# Mutation trials on a nanobody against bacterial thioredoxin

Target, bacterial thioredoxin: MAVEYTDANFKEKVLDSEKLTMVDFWAEWCGPCRAIGPVVEELSKEYNGSVNIGKVNVDQNPQLSINYGITSIPAIIFVKGGKVVDKLVGAQPKSNFVKKIEALK

Starting nanobody (VHH), numbered sequentially along the chain: ELQLVESGGGLVQAGGSLTVSCAASGFTISDYNMHWSRQAPGKERELVATIFRKGSTAYADTVKGRFTISRDNAKNTLYLQMNSLKPEDTAMYYCARLDGIDGEQGYWGQGTQVTVSG

The predicted pose of the binder on its target:
Amino acid sequence: MAVEYTDANFKEKVLDSEKLTMVDFWAEWCGPCRAIGPVVEELSKEYNGSVNIGKVNVDQNPQLSINYGITSIPAIIFVKGGKVVDKLVGAQPKSNFVKKIEALK
Amino acid sequence: ELQLVESGGGLVQAGGSLTVSCAASGFTISDYNMHWSRQAPGKERELVATIFRKGSTAYADTVKGRFTISRDNAKNTLYLQMNSLKPEDTAMYYCARLDGIDGEQGYWGQGTQVTVSG
């Protein structure tokens, strides 16, 4: 199950982690976000234990949204070693997420 | 149809203040998360401030404490009050609506130039 990241837990769960983390920025009103939700959930199960996969609700987490420059959603960032190492913007097929994860993990 | 028009930019001395505004038509700004971004020559566009549908605000660290985002729902207008301006704040300033499509454009205005001398 994809982890819920928040303004309060992001440092501990993402920035302080040694593992690659994939973060999905989304909102309830965002149709394309809901379209990739199942893909993110599948990946969270497939990479459980090796890659952190979670999501940020932009309506609930204003500081994370601005800190990472989120101007459109869905937006997916890849974090490793406390730094953003890649991004995907907009709905993408699962294979594009897998490609990024495999290249970055 | 849907339109965002920025205005109020200009030349200001370092330490000075300026308010830029963004008139929206074709939609109600209080129904959306609205934001200001800026782009300096040779740099990528930087998100500087957001006002959320419910009225909360967030700011980039580079402007926190100096800039204030607000809106006037009766005028359907978004504002950015910029105080203690620095030469580093020189940029084209754009307002936009956070959009739930492929992250392409959202609805961006033409921008208003802010130039800080000194």

All structures described here, and all gains, losses and neutral effects, are computational estimates rather than measurements.

Trial 1. What Y59Q, L98P and G106A produced was weaker predicted binding than the starting nanobody, which remained the baseline. In CDR2, the backbone of Y59 had hydrogen-bonded to target Q63. In CDR3, L98 had rested against target W29, T71 and S72, and G106 had grazed target S72. The variant could not be placed reliably on the target. Proline may have distorted CDR3 and removed useful packing, but no mutation could be singled out.

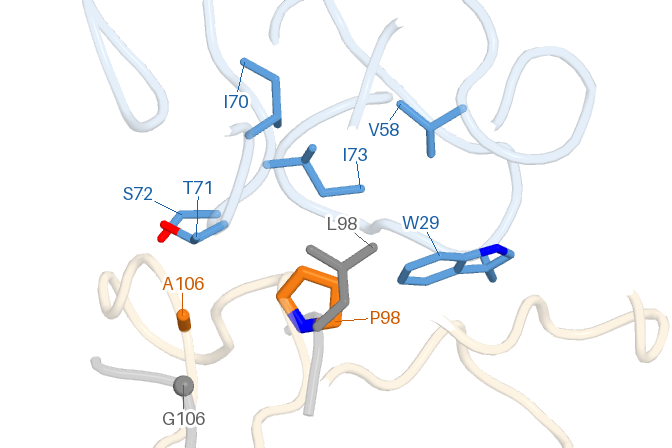
L98P and G106A, with old side chains in gray, new ones in orange, and target residues including W29, T71 and S72 in blue. Dashes in these pictures mark polar contacts in a single prediction; some don't hold up in repeat predictions, and the text doesn't count them.

Trial 2. In the F52W variant, predicted recognition of the target was poorer than in the baseline. F52, in CDR2, had lain against target P62, while the tryptophan variant gave no dependable model of the complex. The larger ring may have been harder to accommodate with the rest of the nanobody unchanged.

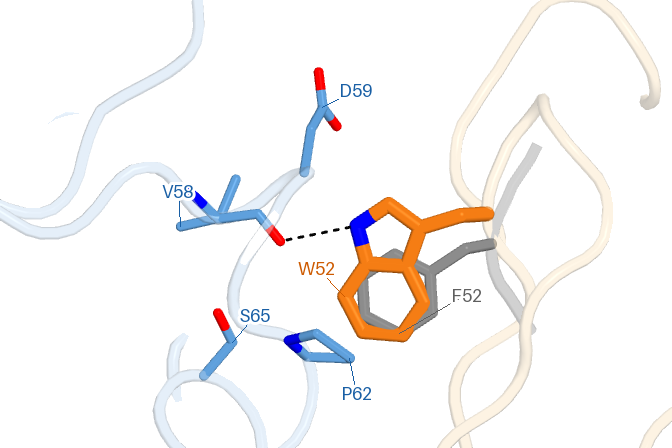
F52W beside target V58, D59, P62 and S65.

Trial 3. R53M with D102S appeared inconsequential for predicted binding. In CDR2, the salt bridge from R53 to target D59 gave way to methionine packing against target W29. In CDR3, D102 had only brushed target G90 and A91, and serine was similarly marginal beside target V89 and G90. The new nonpolar contact may have offset the lost charge pair. Neither mutation was kept.

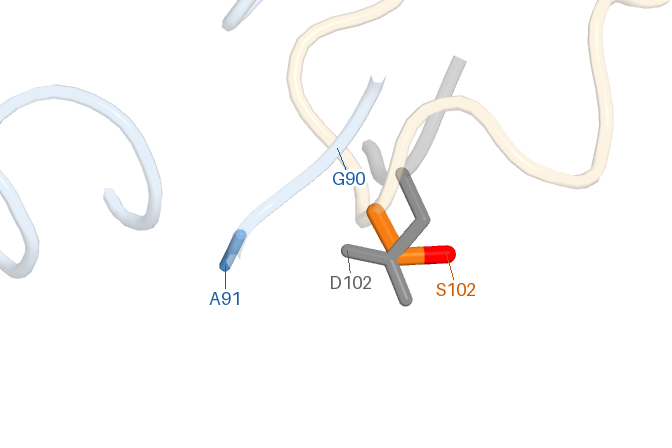
D102S near target G90 and A91.

Trial 4. Y59F with D102L was likely a setback for modelled binding. The baseline had the Y59 backbone bond to target Q63 and glancing contact between D102 and target G90 and A91, but the variant's position was too uncertain to say what replaced them. Phenylalanine lacks the tyrosine hydroxyl and leucine replaces a charge with a hydrophobic group, and either could have mattered.

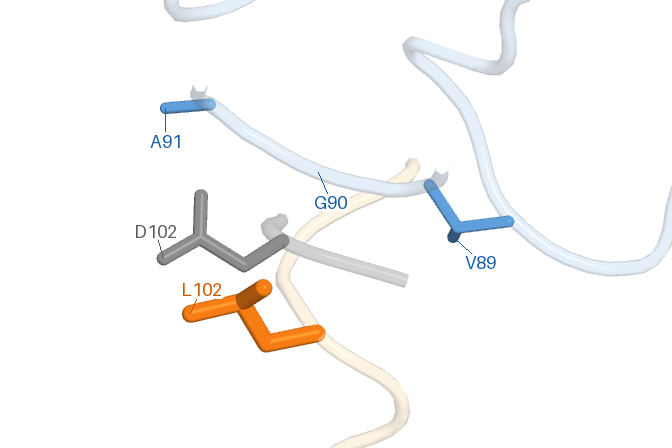
D102L near target V89, G90 and A91.

Trial 5. What G100E produced was essentially unaltered predicted binding. G100, in CDR3, had skimmed target W29, C30, P32 and I73, whereas glutamate packed against target C30 and P32. Nanobody F52 also met target D59, and nanobody K64 hydrogen-bonded to target Q63. The cost of placing a charge beside nonpolar residues may have cancelled these gains, and the baseline stood.

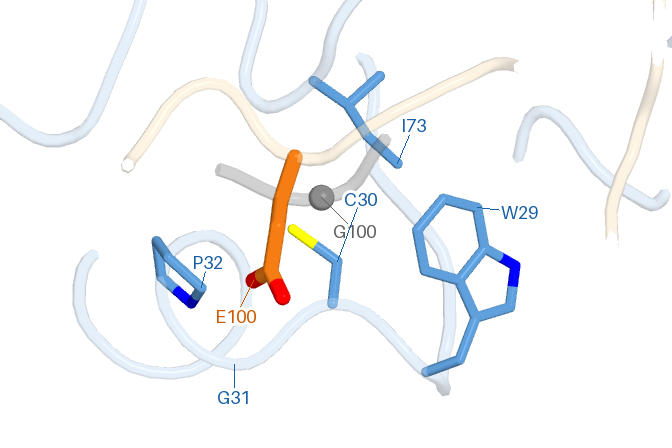
G100E with target W29, C30, G31, P32 and I73.

Trial 6. In the T50I variant, computed recognition of the target was about equal to that of the baseline. T50, in CDR2, had scarcely reached target I66, while the larger, nonpolar isoleucine settled against target S65 and I66. Nanobody F52 gained contact with target D59, but the Y59 backbone bond to target Q63 disappeared. The exchange seemed an even one, and the mutation was not adopted.

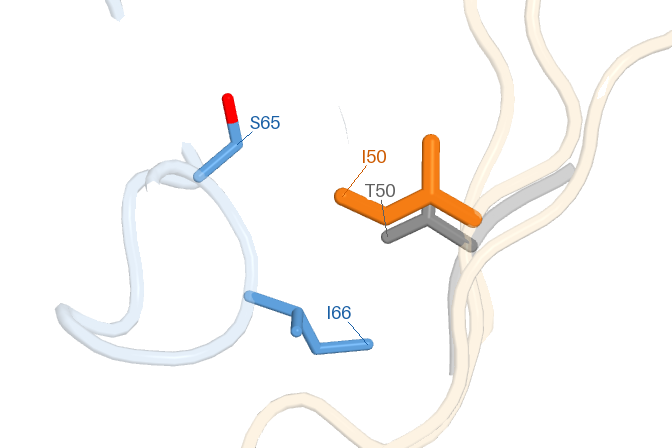
T50I beside target S65 and I66.

Trial 7. F52W with G100A appeared to make little difference to predicted binding. Tryptophan retained the contact F52 had made with target P62, and it both packed against target V58 and hydrogen-bonded to that residue's backbone. Alanine turned the glycine's light touch on target C30 and P32 into packing. Since F52W alone had fared worse, G100A seemed to compensate for it, though not enough to displace the baseline.

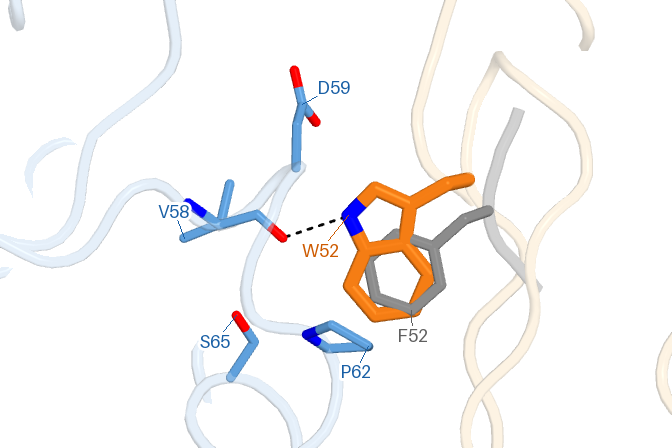
F52W with target V58, D59, P62 and S65.

Trial 8. G106E was likely a wash for computed binding. G106 had been at the fringe of the interface near target S72, and glutamate made no lasting contact with the target. The side chain probably faced solvent, where a charge would cost little and contribute little.

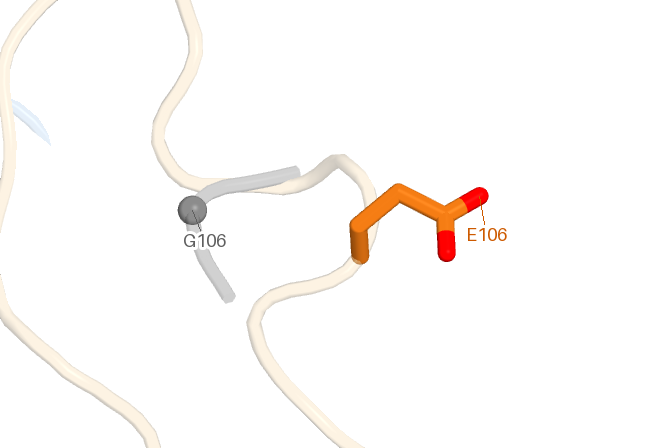
G106E, with the old nanobody laid onto the new pose and no target residue close enough to draw.

Trial 9. What A58R and Y59L produced together was weaker predicted binding. In CDR2, A58 had sat against target P62 and I66, next to the Y59 backbone bond to target Q63. No trustworthy arrangement emerged for the variant. Arginine may have been too bulky for that helix surface. Losing the tyrosine was also a plausible cause, since trials 1 and 4 had replaced it and likewise fared worse.

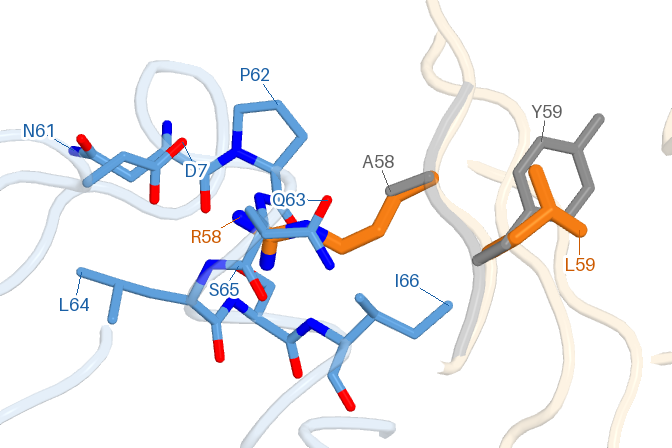
A58R and Y59L, with the variant laid onto the earlier design's pose, near target residues including P62, Q63 and I66.

Trial 10. In the variant carrying F52W and A58S, predicted recognition roughly matched the baseline, although the nanobody shifted on the target. W52 left target P62 for W29, V58, I70, T71 and I73. S58 lost the alanine's contact with target I66 but stayed against target P62, hydrogen-bonding to its backbone and to target S65. Nanobody N33 and H35 bonded to the backbone of target T71, and R53 to that of target W29. In exchange, N33 and R53 released target D59, and L98 left target W29. These changes apparently balanced, and neither mutation was kept.

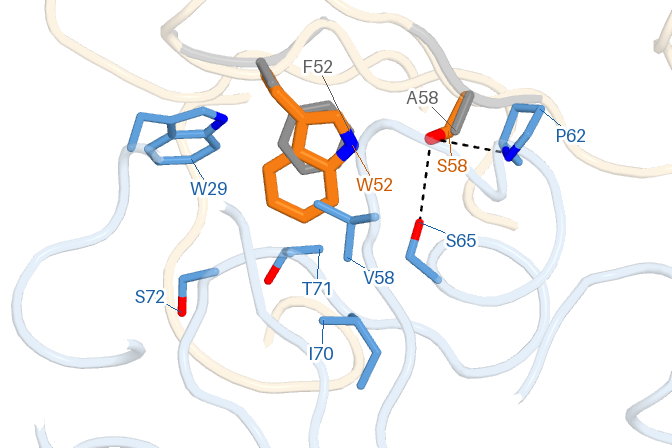
F52W and A58S, with the old nanobody laid onto the new pose, among target residues including W29, V58, P62, S65 and T71.

Trial 11. T50I with T57I appeared highly beneficial to predicted binding, and the pair entered the baseline. I50 packed against target I66, which threonine had hardly reached, while position 57, also in CDR2, had no stable target contact before or after. Nanobody F52 gained target V58 and D59, and G100 formed a backbone-to-backbone hydrogen bond with target I73. Lost were the R53 salt bridge and the packing of H35 on target T71 and of A58 on target I66. Because T50I alone had been neutral, T57I made the difference in this pairing, perhaps by altering the shape of CDR2.

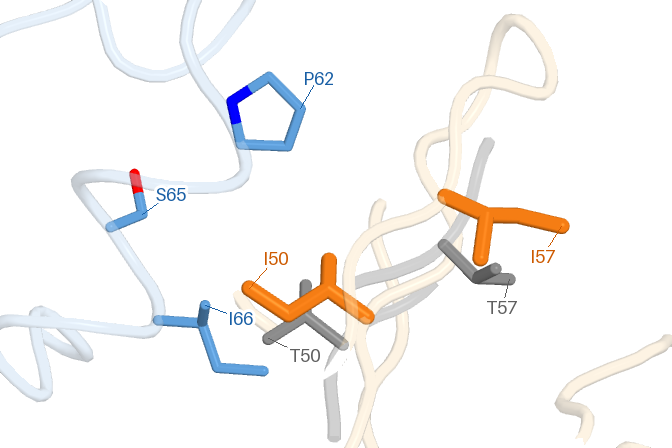
T50I and T57I with target P62, S65 and I66.

Trial 12. The combination of F52W, D102T and Q105N was likely a major setback for modelled binding. In the new baseline, F52 had covered target V58, D59 and P62. D102 had packed against target P32 and bonded to the backbones of target I73 and A91, while Q105, also in CDR3, had hydrogen-bonded to target T71. The mutations thus all struck engaged residues, but without a reliable placement of the variant the cause remained unresolved.

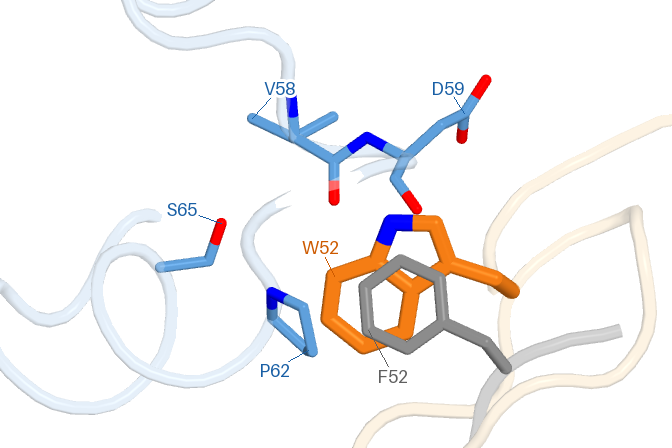
F52W near target V58, D59, P62 and S65.

Trial 13. What N33I produced was much weaker predicted binding. N33, in CDR1, had hydrogen-bonded to target D59, which an isoleucine side chain cannot do, and I33 lay against target W29 instead. Nanobody H35 regained target T71, and R53 reached target W29 and recovered its salt bridge. However, the backbone bonds from Y59 to target Q63 and from G100 to target I73 were lost, as was I101 packing on target W29. In this setting, the losses apparently far outweighed the gains.

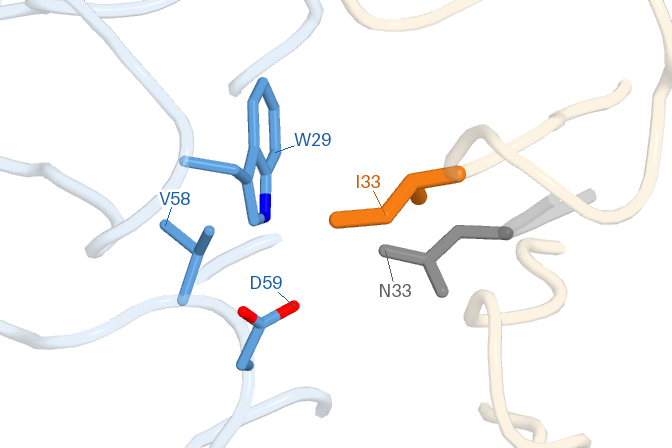
N33I beside target W29, V58 and D59.

Trial 14. In the variant carrying N33I, F52I and Q105N, predicted recognition improved over the baseline, and all were carried forward. I33 replaced the hydrogen bond to target D59 with packing on target V58 and D59. I52 vacated those residues and lay against target Q60 and P62, while N105 gave up the glutamine's bond to target T71. Nanobody H35 met target T71, I50 reached target P62, and the R53 salt bridge returned, although G100 lost its bond to target I73 and I101 its packing on target W29 and P32. Given trial 13, the smaller residue at 52 may have made room for I33, but a contribution from Q105N could not be excluded.

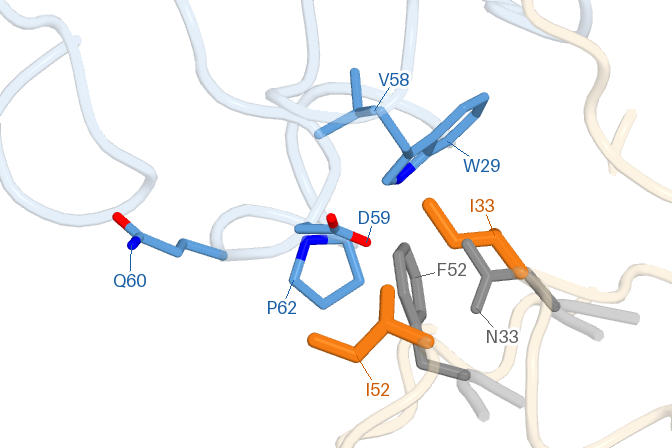
F52I and N33I with target W29, V58, D59, Q60 and P62.

Trial 15. S56G appeared inconsequential for computed binding and was not kept. Serine and glycine at this CDR2 position both made only faint contact with target P62, suggesting that the hydroxyl contributed little to the interface.

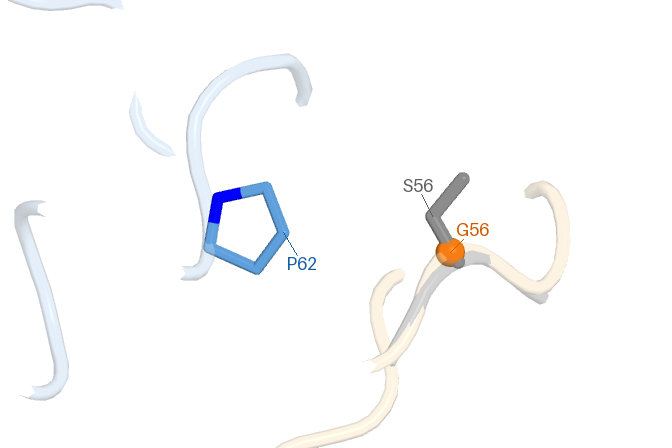
S56G near target P62.

Trial 16. Combining H35W, R53E and L98V was likely a severe setback for predicted binding. H35, in CDR1, had rested on target T71, R53 had paired with target D59, and L98 had contacted target W29, T71 and I73. The variant's binding geometry could not be established. Tryptophan may have crowded target T71, glutamate may have repelled target D59, and the shorter valine may have left a gap, but these effects were not separated.

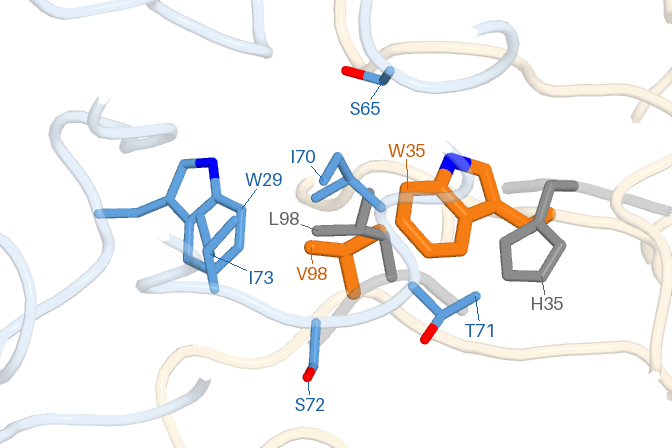
L98V and H35W among target residues including W29, T71, S72 and I73.

Trial 17. What I101S produced was tighter predicted binding, and the mutation joined the baseline. In CDR3, I101 had by now only grazed target I73, and serine touched target P32 and I73 just as lightly. The clearer change was at nanobody D99, which gained a backbone-to-backbone hydrogen bond with target T71, plus a hydrogen bond and packing with target S72. Replacing a bulky, little-used hydrophobic side chain may have let the loop settle along this stretch of the target.

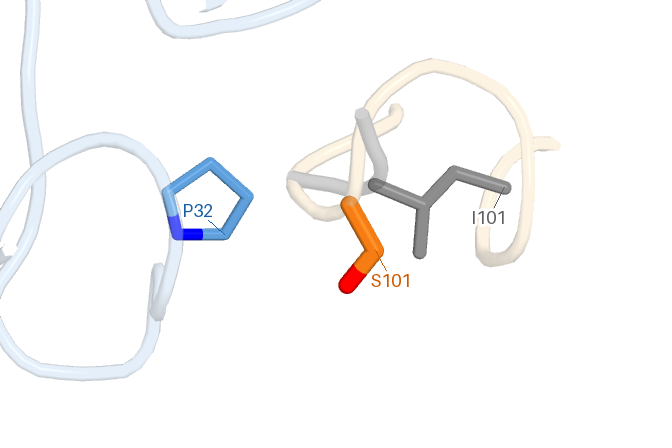
I101S near target P32.

Trial 18. In the variant carrying I50T, R53L and S101I, predicted recognition was far poorer than in the baseline. T50 still contacted target P62 and I66, as isoleucine had. L53 hardly reached target W29 or D59, forfeiting the arginine's packing and salt bridge. I101 only brushed target I73, and nanobody D99 lost its recent contacts with target T71 and S72. That loss mirrored trial 17, although each mutation's share of the decline was unknown.

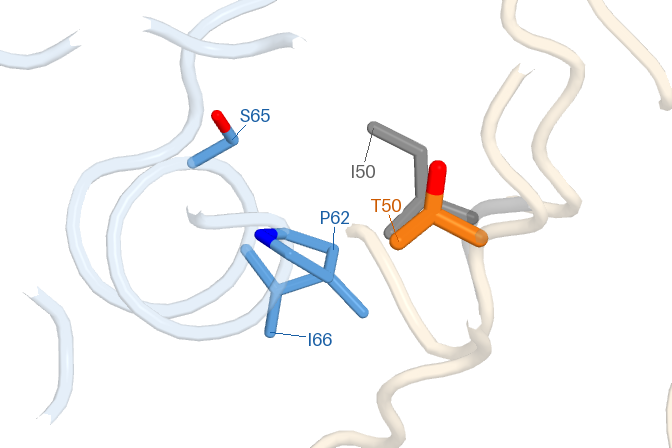
I50T beside target P62, S65 and I66.

Trial 19. G106E appeared neutral for predicted binding, as in trial 8, and was not kept. Neither glycine nor glutamate held a persistent target contact. Nanobody D102 gained a backbone-to-backbone bond with target I73 and packing against target P74 and G90, while R53 slipped off target W29, with no evident net benefit.

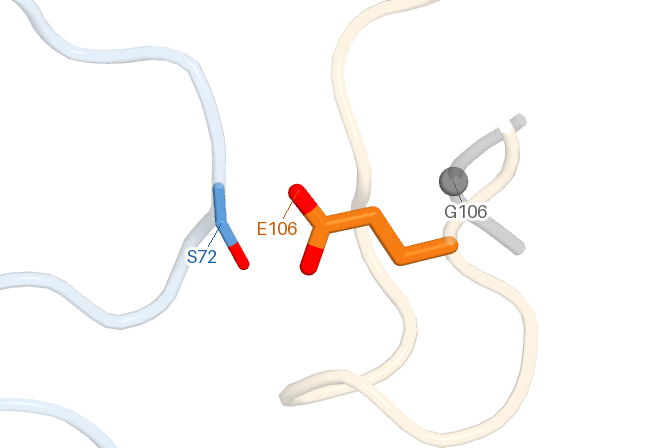
G106E with target S72.

The best design came from trial 17. It carried N33I, T50I, F52I, T57I, I101S and Q105N, had a confidently modelled interface, and was predicted to bind far better than the starting nanobody.

Final sequence: ELQLVESGGGLVQAGGSLTVSCAASGFTISDYIMHWSRQAPGKERELVAIIIRKGSIAYADTVKGRFTISRDNAKNTLYLQMNSLKPEDTAMYYCARLDGSDGENGYWGQGTQVTVSG

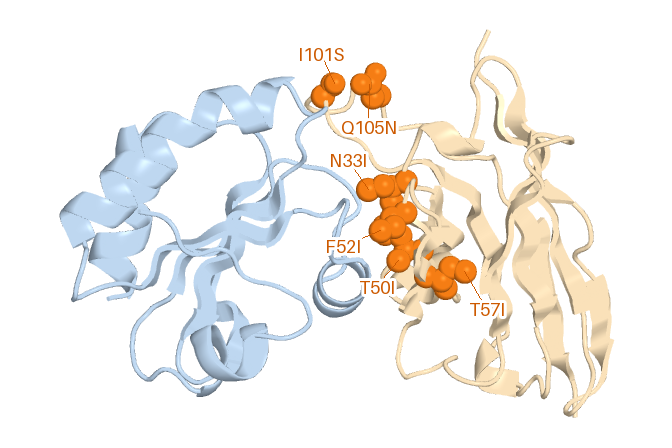
The whole final complex, with the target in pale blue, the nanobody in pale orange, and side chains that differ from the start as orange spheres.

Against this target, the predictions favored aliphatic side chains over the surface running from target V58 to I66. Nanobody I33 covered target V58 and D59, I52 covered target Q60 and P62, and I50 covered target P62 and I66, with the small A58 alongside. These choices depended on context: I33 was favorable only in company with I52 and N105, and I50 brought a gain only with I57, which itself made no steady contact. The favored polar partners here were a positive R53 for target D59 and the backbone of Y59 for target Q63.

Along target T71 to I73, the predictions favored backbone pairing by nanobody D99, helped by a small polar serine at 101. Hydrophobic L98 spanned target W29, T71 and I73, while H35 and framework residues L47 and W108 packed around target T71, and D102 rested on target P32.

The predictions gave no reason to use tryptophan at nanobody position 52, enlarge G100 or make the tested changes at 56 and 106, and added contacts alone often brought no gain. They disfavored I33 on its own, and every combination that replaced Y59 or L98, enlarged H35, or put glutamate or leucine at 53, although those changes were never tested singly.